Shaping a minibinder against bacterial thioredoxin

The starting design was a 64-residue minibinder that laid its fourth strand along a loop of bacterial thioredoxin, a small redox protein.

The target sequence: MKKLTFILAALWGAIPALAADSAALPRFINLGAGKCIPCKQMTPVRQAIQTEYAGQVEVVFIDVWENRGAGKQYGIRLIPTQIITDASGRELYRHEGYWPKEAVVAKMKELGLELKSPAEAAEAKDKA

The starting binder: MEVEVNGVIFFLEKEPGEYYVNAFHKNNVYILGEFPEKIVLEALKKGDYSVFFEKLEEVKREAQ

Predicted structure:
């Protein structure tokens, strides 16, 4: 009559409910249009940020020619336009026109968003 | 359709009773919005695009 019944309850708290960490991220919102040639210049910028900072910022593209209500909702007057929000969805900054990747990243860090590329993360480990 | 005037390209998308108009200038596309079809057809017929330039200037001032 041993009570080993208590042993199994200890693993209950290890549920990967921490997957909820996929919930709220800062957002890099791009308003443009798929048929807008100057807006296509932002495509490699969006792709690079999405790849280099995966899991740290959500990259969003909204086509305002297909979704005219979205242009009015965000109060934009030209494309391409970009909006940076925090994880709560509060707008921190907006930019009009082409915005190179390096400038986007620099602005997000200036606004207090914590971002590390794989290269930056690797450098930090070497110094630890 | 596209109309190039004085370094600006106006994109005119026909819709029922109207056109949706955008203006390309200096690598930006400005949203000019909807124009009554009659106004757009008269502009094209006369070659007088002042109505689009007036809206473009209005939109640019709001940006500044």
């Amino acid at each position: 009559m041993k009570k080993l019944t208590f042993i199994l309850a200890a693993l209950w708290g290890a549920i990967p409910a921490l997957a909820a960490d996929s919930a709220a991220l800062p957002r890099f919102i791009n308003l443009g249009a798929g048929k807008c040639i100057p807006c296509k210049q932002m495509t490699p910028v969006r792709q690079a940020i999405q790849t280099e900072y995966a899991g740290q910022v959500e990259v969003v593209f909204i086509d305002v020619w297909e979704n005219r209500g979205a242009g009015k909702q965000y109060g934009i007057r030209l494309i391409p336009t970009q909006i940076i929000t925090d994880a709560s969805g509060r707008e921190l900054y907006r930019h009009e026109g082409y915005w190179p990747k390096e400038a986007v990243v620099a602005k997000m860090k200036e606004l207090g968003l914590e971002l590390k590329s794989p290269a930056e993360a690797a450098e930090a480990k070497d110094k630890a | 359709m596209e109309v190039e005037v004085n370094g600006v390209i106006f994109f005119l998308e026909k819709e029922p009773g109207e056109y949706y108009v955008n203006a390309f200038h200096k690598n930006n596309v400005y949203i000019l919005g909807e124009f009554p079809e009659k106004i757009v057809l008269e502009a094209l017929k006369k070659g007088d695009y002042s109505v689009f330039f007036e809206k473009l200037e209005e939109v640019k001032r709001e940006a500044q």

Binder residues V29 and I31 made backbone hydrogen bonds with the target's I79 and R77, while N28 and Y30 rested on its L78. Neighbouring strands reached the target's P38, W65 and R68, and the binder's second helix met R77. Every structure and outcome here was computed, and none was tested experimentally.

The first design combined I31L and V59N. I31 had packed against the target's I76 and R77, and V59 against R77. Predicted affinity was higher, making this the running best. L31 additionally reached the target's V64 and I79, and N59 hydrogen-bonded to the R77 backbone. Either fuller packing or the new bond could have helped.

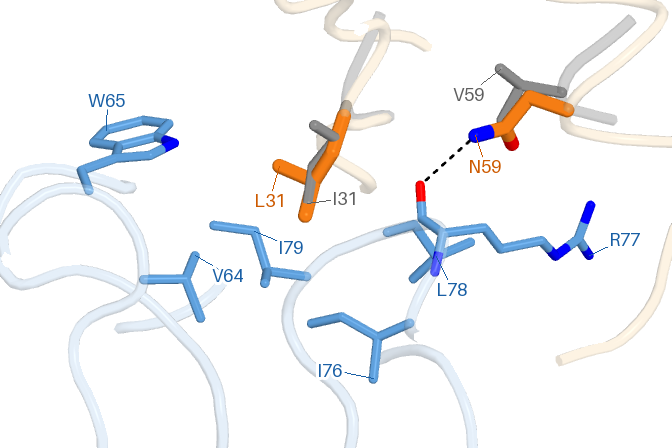
I31L and V59N near the target's V64, I76, R77 and I79, with old side chains gray, new ones orange and target residues blue. Dashes in these pictures mark polar contacts in a single prediction; some don't hold up in repeat predictions, and the text doesn't count them.

L31F then replaced the leucine lying among those four target residues. This design was expected to be a much weaker binder. No reliable bound arrangement emerged, suggesting that the space could not accommodate a rigid aromatic ring.

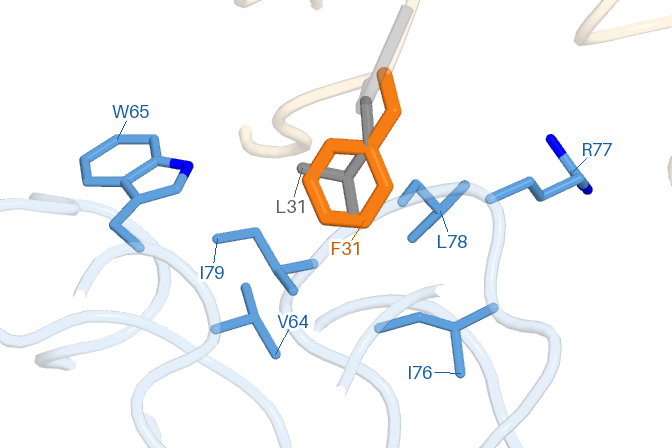
L31F beside the target's V64, I76, R77 and I79.

L31H changed the same leucine, together with E62K in the binder's tail, where the glutamate had no lasting target contact. Predicted affinity was far lower. Again the binder could not be placed with confidence. A polar ring probably suited this hydrophobic spot poorly, although the lysine may have contributed.

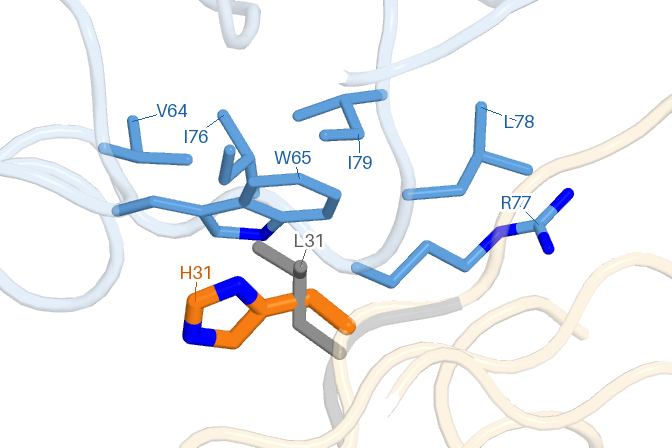
L31H beside the target's V64, I76, R77 and I79.

Next came N22T and K60Q. N22, on the third strand, had leaned on the target's W65, and K60, in the helix, had made a backbone hydrogen bond to R77. The pair lowered predicted affinity. T22 still touched W65, but Q60 only grazed R77, so the missing bond was one possible cause.

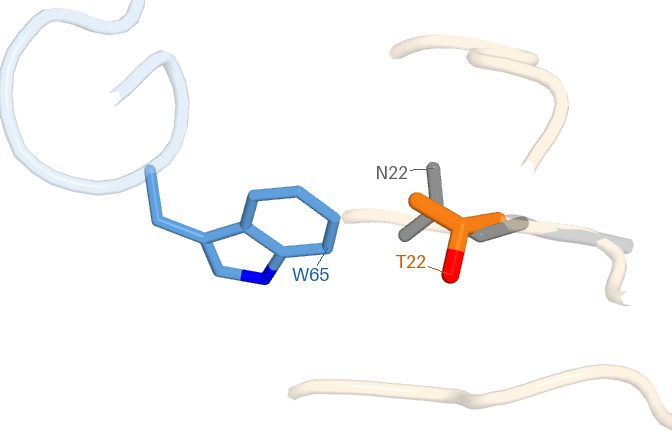
N22T next to the target's W65.

E15I and N28Q altered a second-strand glutamate paired with the target's R68 and an asparagine resting on L78. The model expected a weaker binder. Q28 kept its contact, whereas I15 hardly reached R68, pointing tentatively to the lost salt bridge.

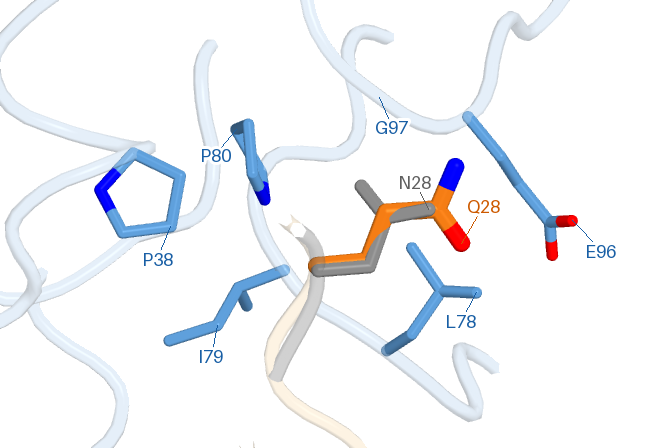
N28Q with the target's L78, I79 and P80 nearby.

The following design carried F11Y and N22D. F11, on the second strand, had made no consistent contact, and N22 lay against the target's W65. Predicted affinity was higher, and both substitutions joined the running best. Y11 packed on W65, while D22 hydrogen-bonded to it and formed a salt bridge with R68. The binder's E15 lost its bridge to R68, but its E34 gained one to the target's K72. Aromatic packing and a well-placed negative charge were both plausible contributors.

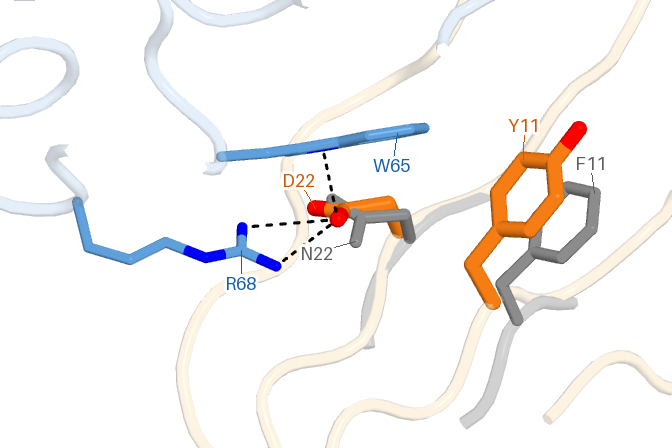
N22D and F11Y near the target's W65 and R68.

L31K came with E62Y. The leucine had touched the target's I76 through I79, while E62 merely brushed R77. The result was expected to be a far weaker binder. K31 held the backbone bond but lost L78 and I79, Y62 added little, and the salt bridges from the binder's D22 and E34 disappeared. Putting a charge among hydrophobic side chains was the likelier problem.

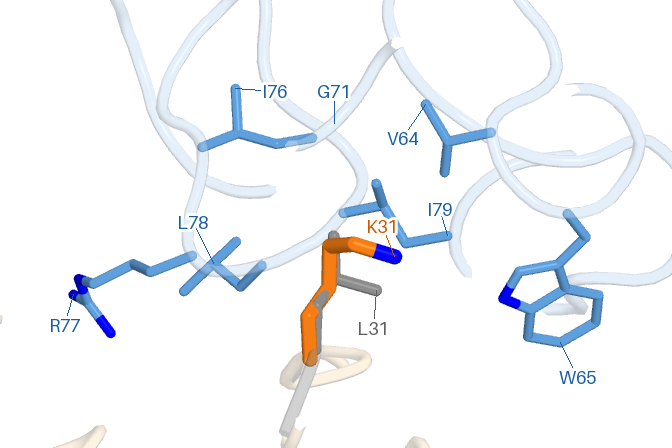
L31K among the target's I76, R77, L78 and I79.

F24Q and N59T changed a third-strand residue on the target's P38 and the asparagine bonded to the R77 backbone. Predicted affinity rose, giving a new running best. Both positions kept their packing, and the binder's E62 now lay against R77 with a backbone hydrogen bond. However, the bond from position 59 was gone, as was one from the binder's N27 to the target's Q41, so the contacts did not clearly explain the gain.

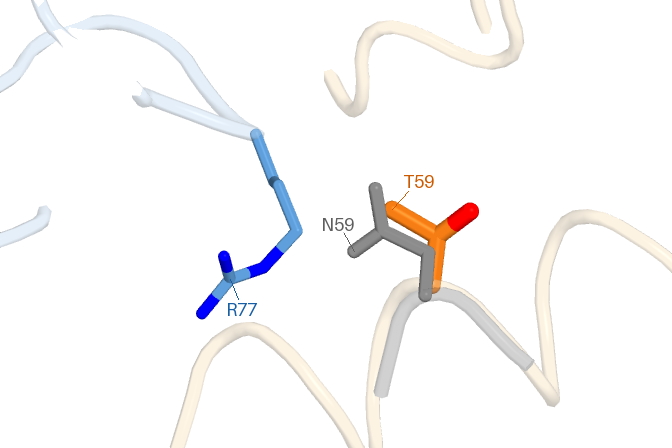
N59T beside the target's R77.

Y20I and N27G replaced a third-strand tyrosine lying on the target's R68 and a loop residue that skimmed P38 and P80. Much lower predicted affinity followed. Their contacts hardly changed. Losing the flat ring against arginine, or loosening the loop with glycine, might have been responsible.

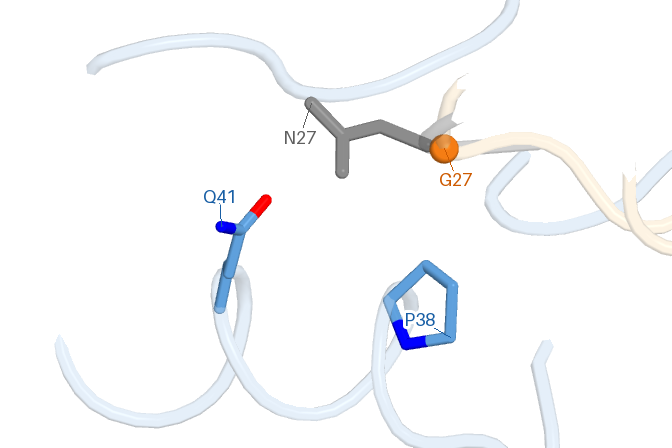
N27G near the target's P38 and Q41.

V29F was paired with A63L. V29 had nestled against the target's C36, P38 and I79, while A63 in the tail scarcely touched anything. Predicted affinity fell sharply. L63 reached R77 and L78, but F29 traded P38 for W65, and the binder's Q24 also lost P38. The larger ring may have displaced this edge of the interface.

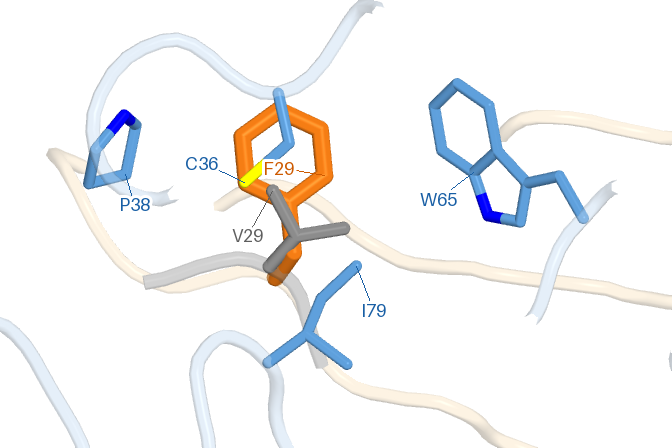
V29F among the target's C36, P38, W65 and I79.

Then came E13N and Y30E, changing a second-strand glutamate bridged to the target's R68 and the tyrosine covering L78. This was expected to be a much weaker binder. N13 made no bridge, E30 still lay on L78, and the binder's E62 let go of R77. A lost charge pair and a carboxylate against leucine could each have been costly.

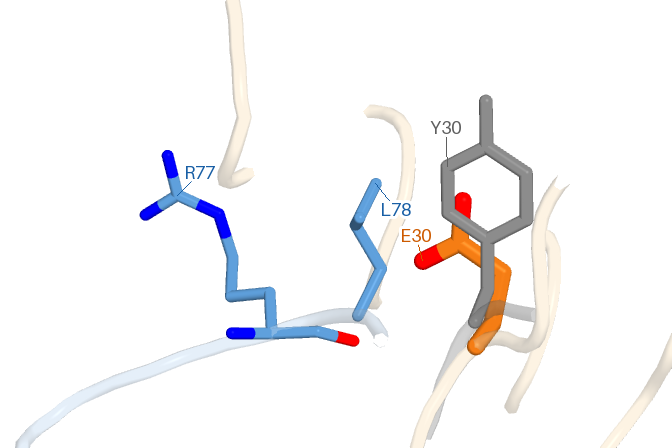
Y30E beside the target's R77 and L78.

V29E and L31I changed both residues that paired with the target's backbone, one packed on C36, P38 and I79, the other on I76 and R77. Predicted affinity was far lower. The backbone bonds survived, and E29 hydrogen-bonded to W65, but it left P38, and the bridges from the binder's D22 and E34 broke. Since I31 kept the leucine's contacts, a charge at the nonpolar valine site seemed the likelier cause.

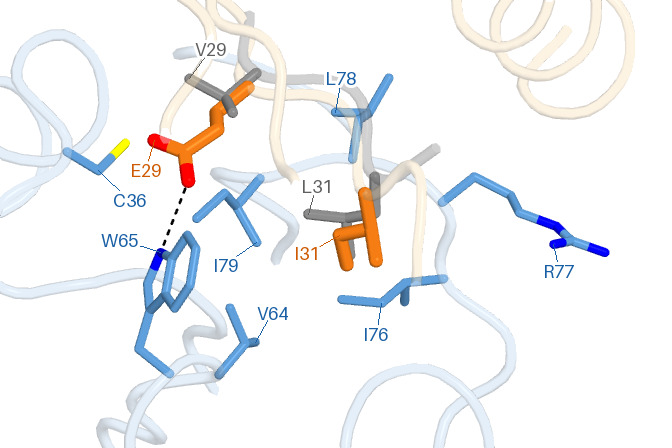
V29E and L31I near the target's C36, W65, I76, R77 and I79.

E62I was tested alone, at a tail position that packed on the target's R77 and made a backbone bond to it. Expected to be a stronger binder, it became the running best. I62 kept both interactions, the binder's T59 and K60 added backbone bonds to R77, and L31 regained the target's V64. Isoleucine may have settled the helix end against the arginine's hydrocarbon stem.

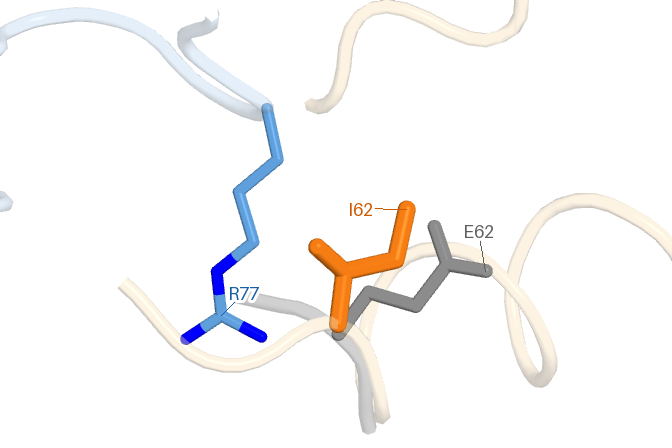
E62I against the target's R77.

E13M and Q64F followed. E13 had paired with the target's R68. The binder's terminal Q64 had hydrogen-bonded to the target's G75 backbone and R94, and packed on R77 and E96. Predicted affinity was lower. M13 lay on W65, while F64 found no steady partner. The nonpolar replacements apparently could not compensate for the lost polar contacts.

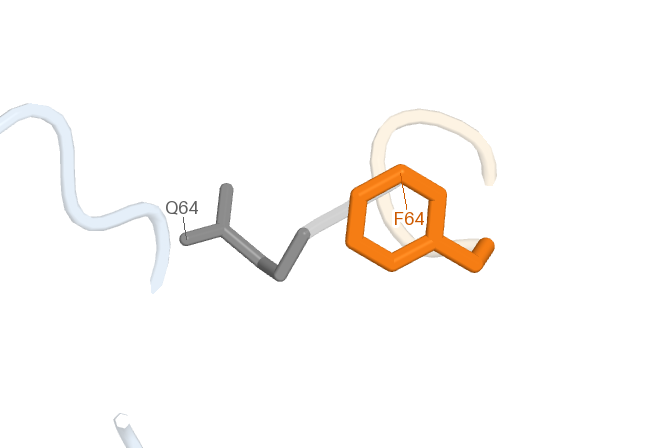
Q64F, with the old binder laid onto the new pose and no target residue close enough to draw.

Y11L and E34L replaced the tyrosine on the target's W65 and the fourth-strand glutamate bridged to K72. A weaker binder was predicted. L11 still touched W65, but L34 had no stable contact, so the lost bridge, the lost ring, or both may have mattered.

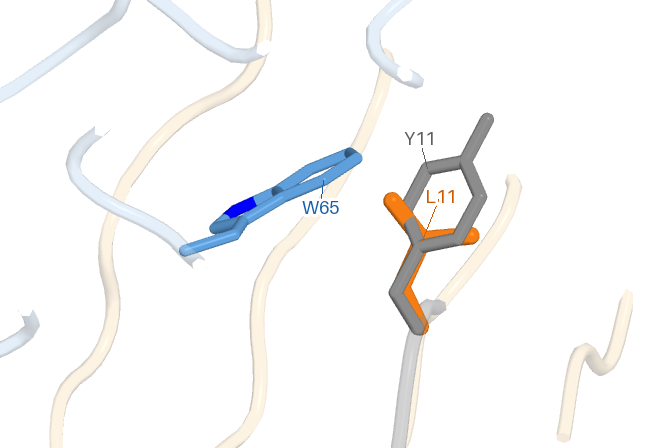
Y11L next to the target's W65.

Y20W came with R61P. Y20 had lain on the target's R68, and the helical R61 had only grazed R77. Predicted affinity dropped steeply. W20 stayed on R68 and P61 packed on R77, but binder positions 59, 60 and 62 all lost their backbone bonds to R77. Proline, lacking a backbone amide hydrogen, may have distorted the helix end, though the bulkier tryptophan could not be excluded.

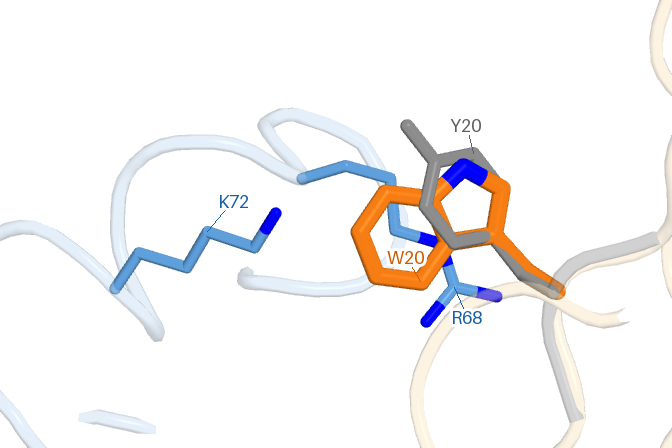
Y20W near the target's R68 and K72.

Y30L and L31V shrank the residue covering the target's L78 and its neighbour, which touched V64, I76, R77 and I79. The design was expected to be a far weaker binder. L30 barely reached L78, V31 lost V64 and I79, and the binder's T59 and K60 lost their bonds to R77. The smaller side chains probably left the centre underpacked.

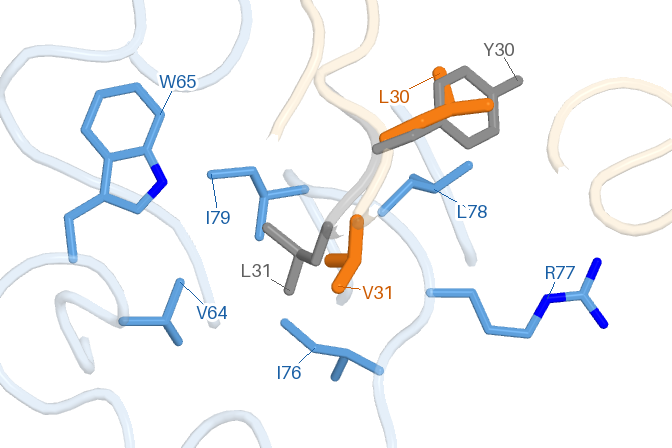
L31V and Y30L near the target's V64, I76, R77, L78 and I79.

K60E and Q64R changed a helix residue bonded to the target's R77 and the terminal glutamine held by G75, R77, R94 and E96. Predicted affinity went down. E60 made no lasting contact and R64 only brushed R77 and E96, suggesting that the binder's end had come loose.

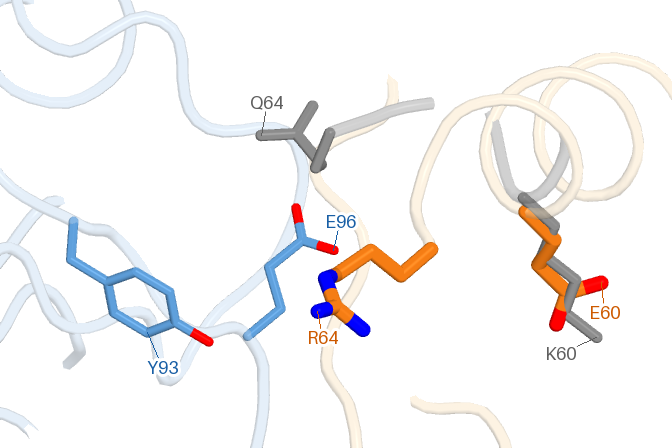
Q64R and K60E near the target's Y93 and E96, with the old binder laid onto the new pose.

T59I altered a threonine that packed on the target's R77 and made a backbone bond to it. This too gave lower predicted affinity. I59 kept both contacts, but the binder's K60 lost its bond and L31 lost the target's V64 and I79. The extra bulk may have shifted the binder.

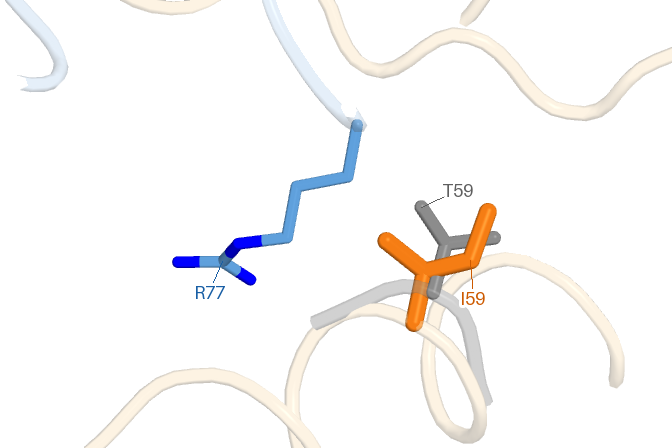
T59I beside the target's R77.

The best design overall was therefore the one completed by E62I, which also carried F11Y, N22D, F24Q, I31L and V59T. Its interface was modelled with confidence, and its predicted affinity was far higher than at the start.

The final binder: MEVEVNGVIFYLEKEPGEYYVDAQHKNNVYLLGEFPEKIVLEALKKGDYSVFFEKLEETKRIAQ

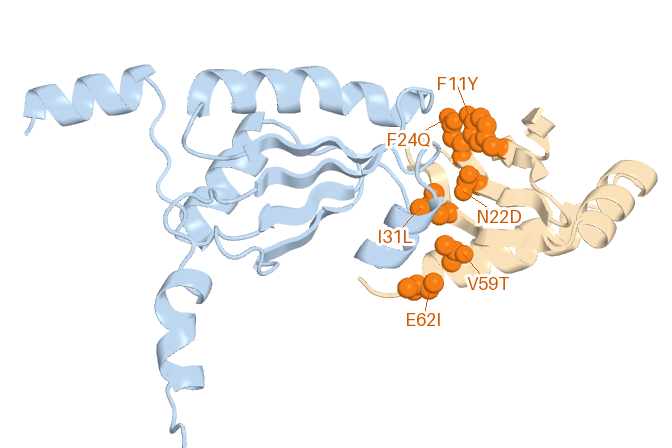
The whole final complex, with the target pale blue, the binder pale orange and side chains that differ from the start as orange spheres.

Taken together, the predictions favored a strand paired with the backbone of the target's R77 and I79, carrying a compact valine at binder position 29, tyrosine at 30 and leucine at 31. Around the target's W65, R68 and K72, they favored tyrosines at binder positions 11 and 20 and acidic residues at 13, 22 and 34. Near the target's R77, they favored a small polar threonine at binder position 59, isoleucine at 62 and a hydrogen-bonding glutamine at 64.

Designs fared worse with rings or charges at 29 or 31, smaller residues at 30 and 31, lost salt bridges, or proline at the helix end. Most substitutions came in pairs, so the clearest individual preferences were for leucine over phenylalanine at 31, threonine over isoleucine at 59, and isoleucine over glutamate at 62.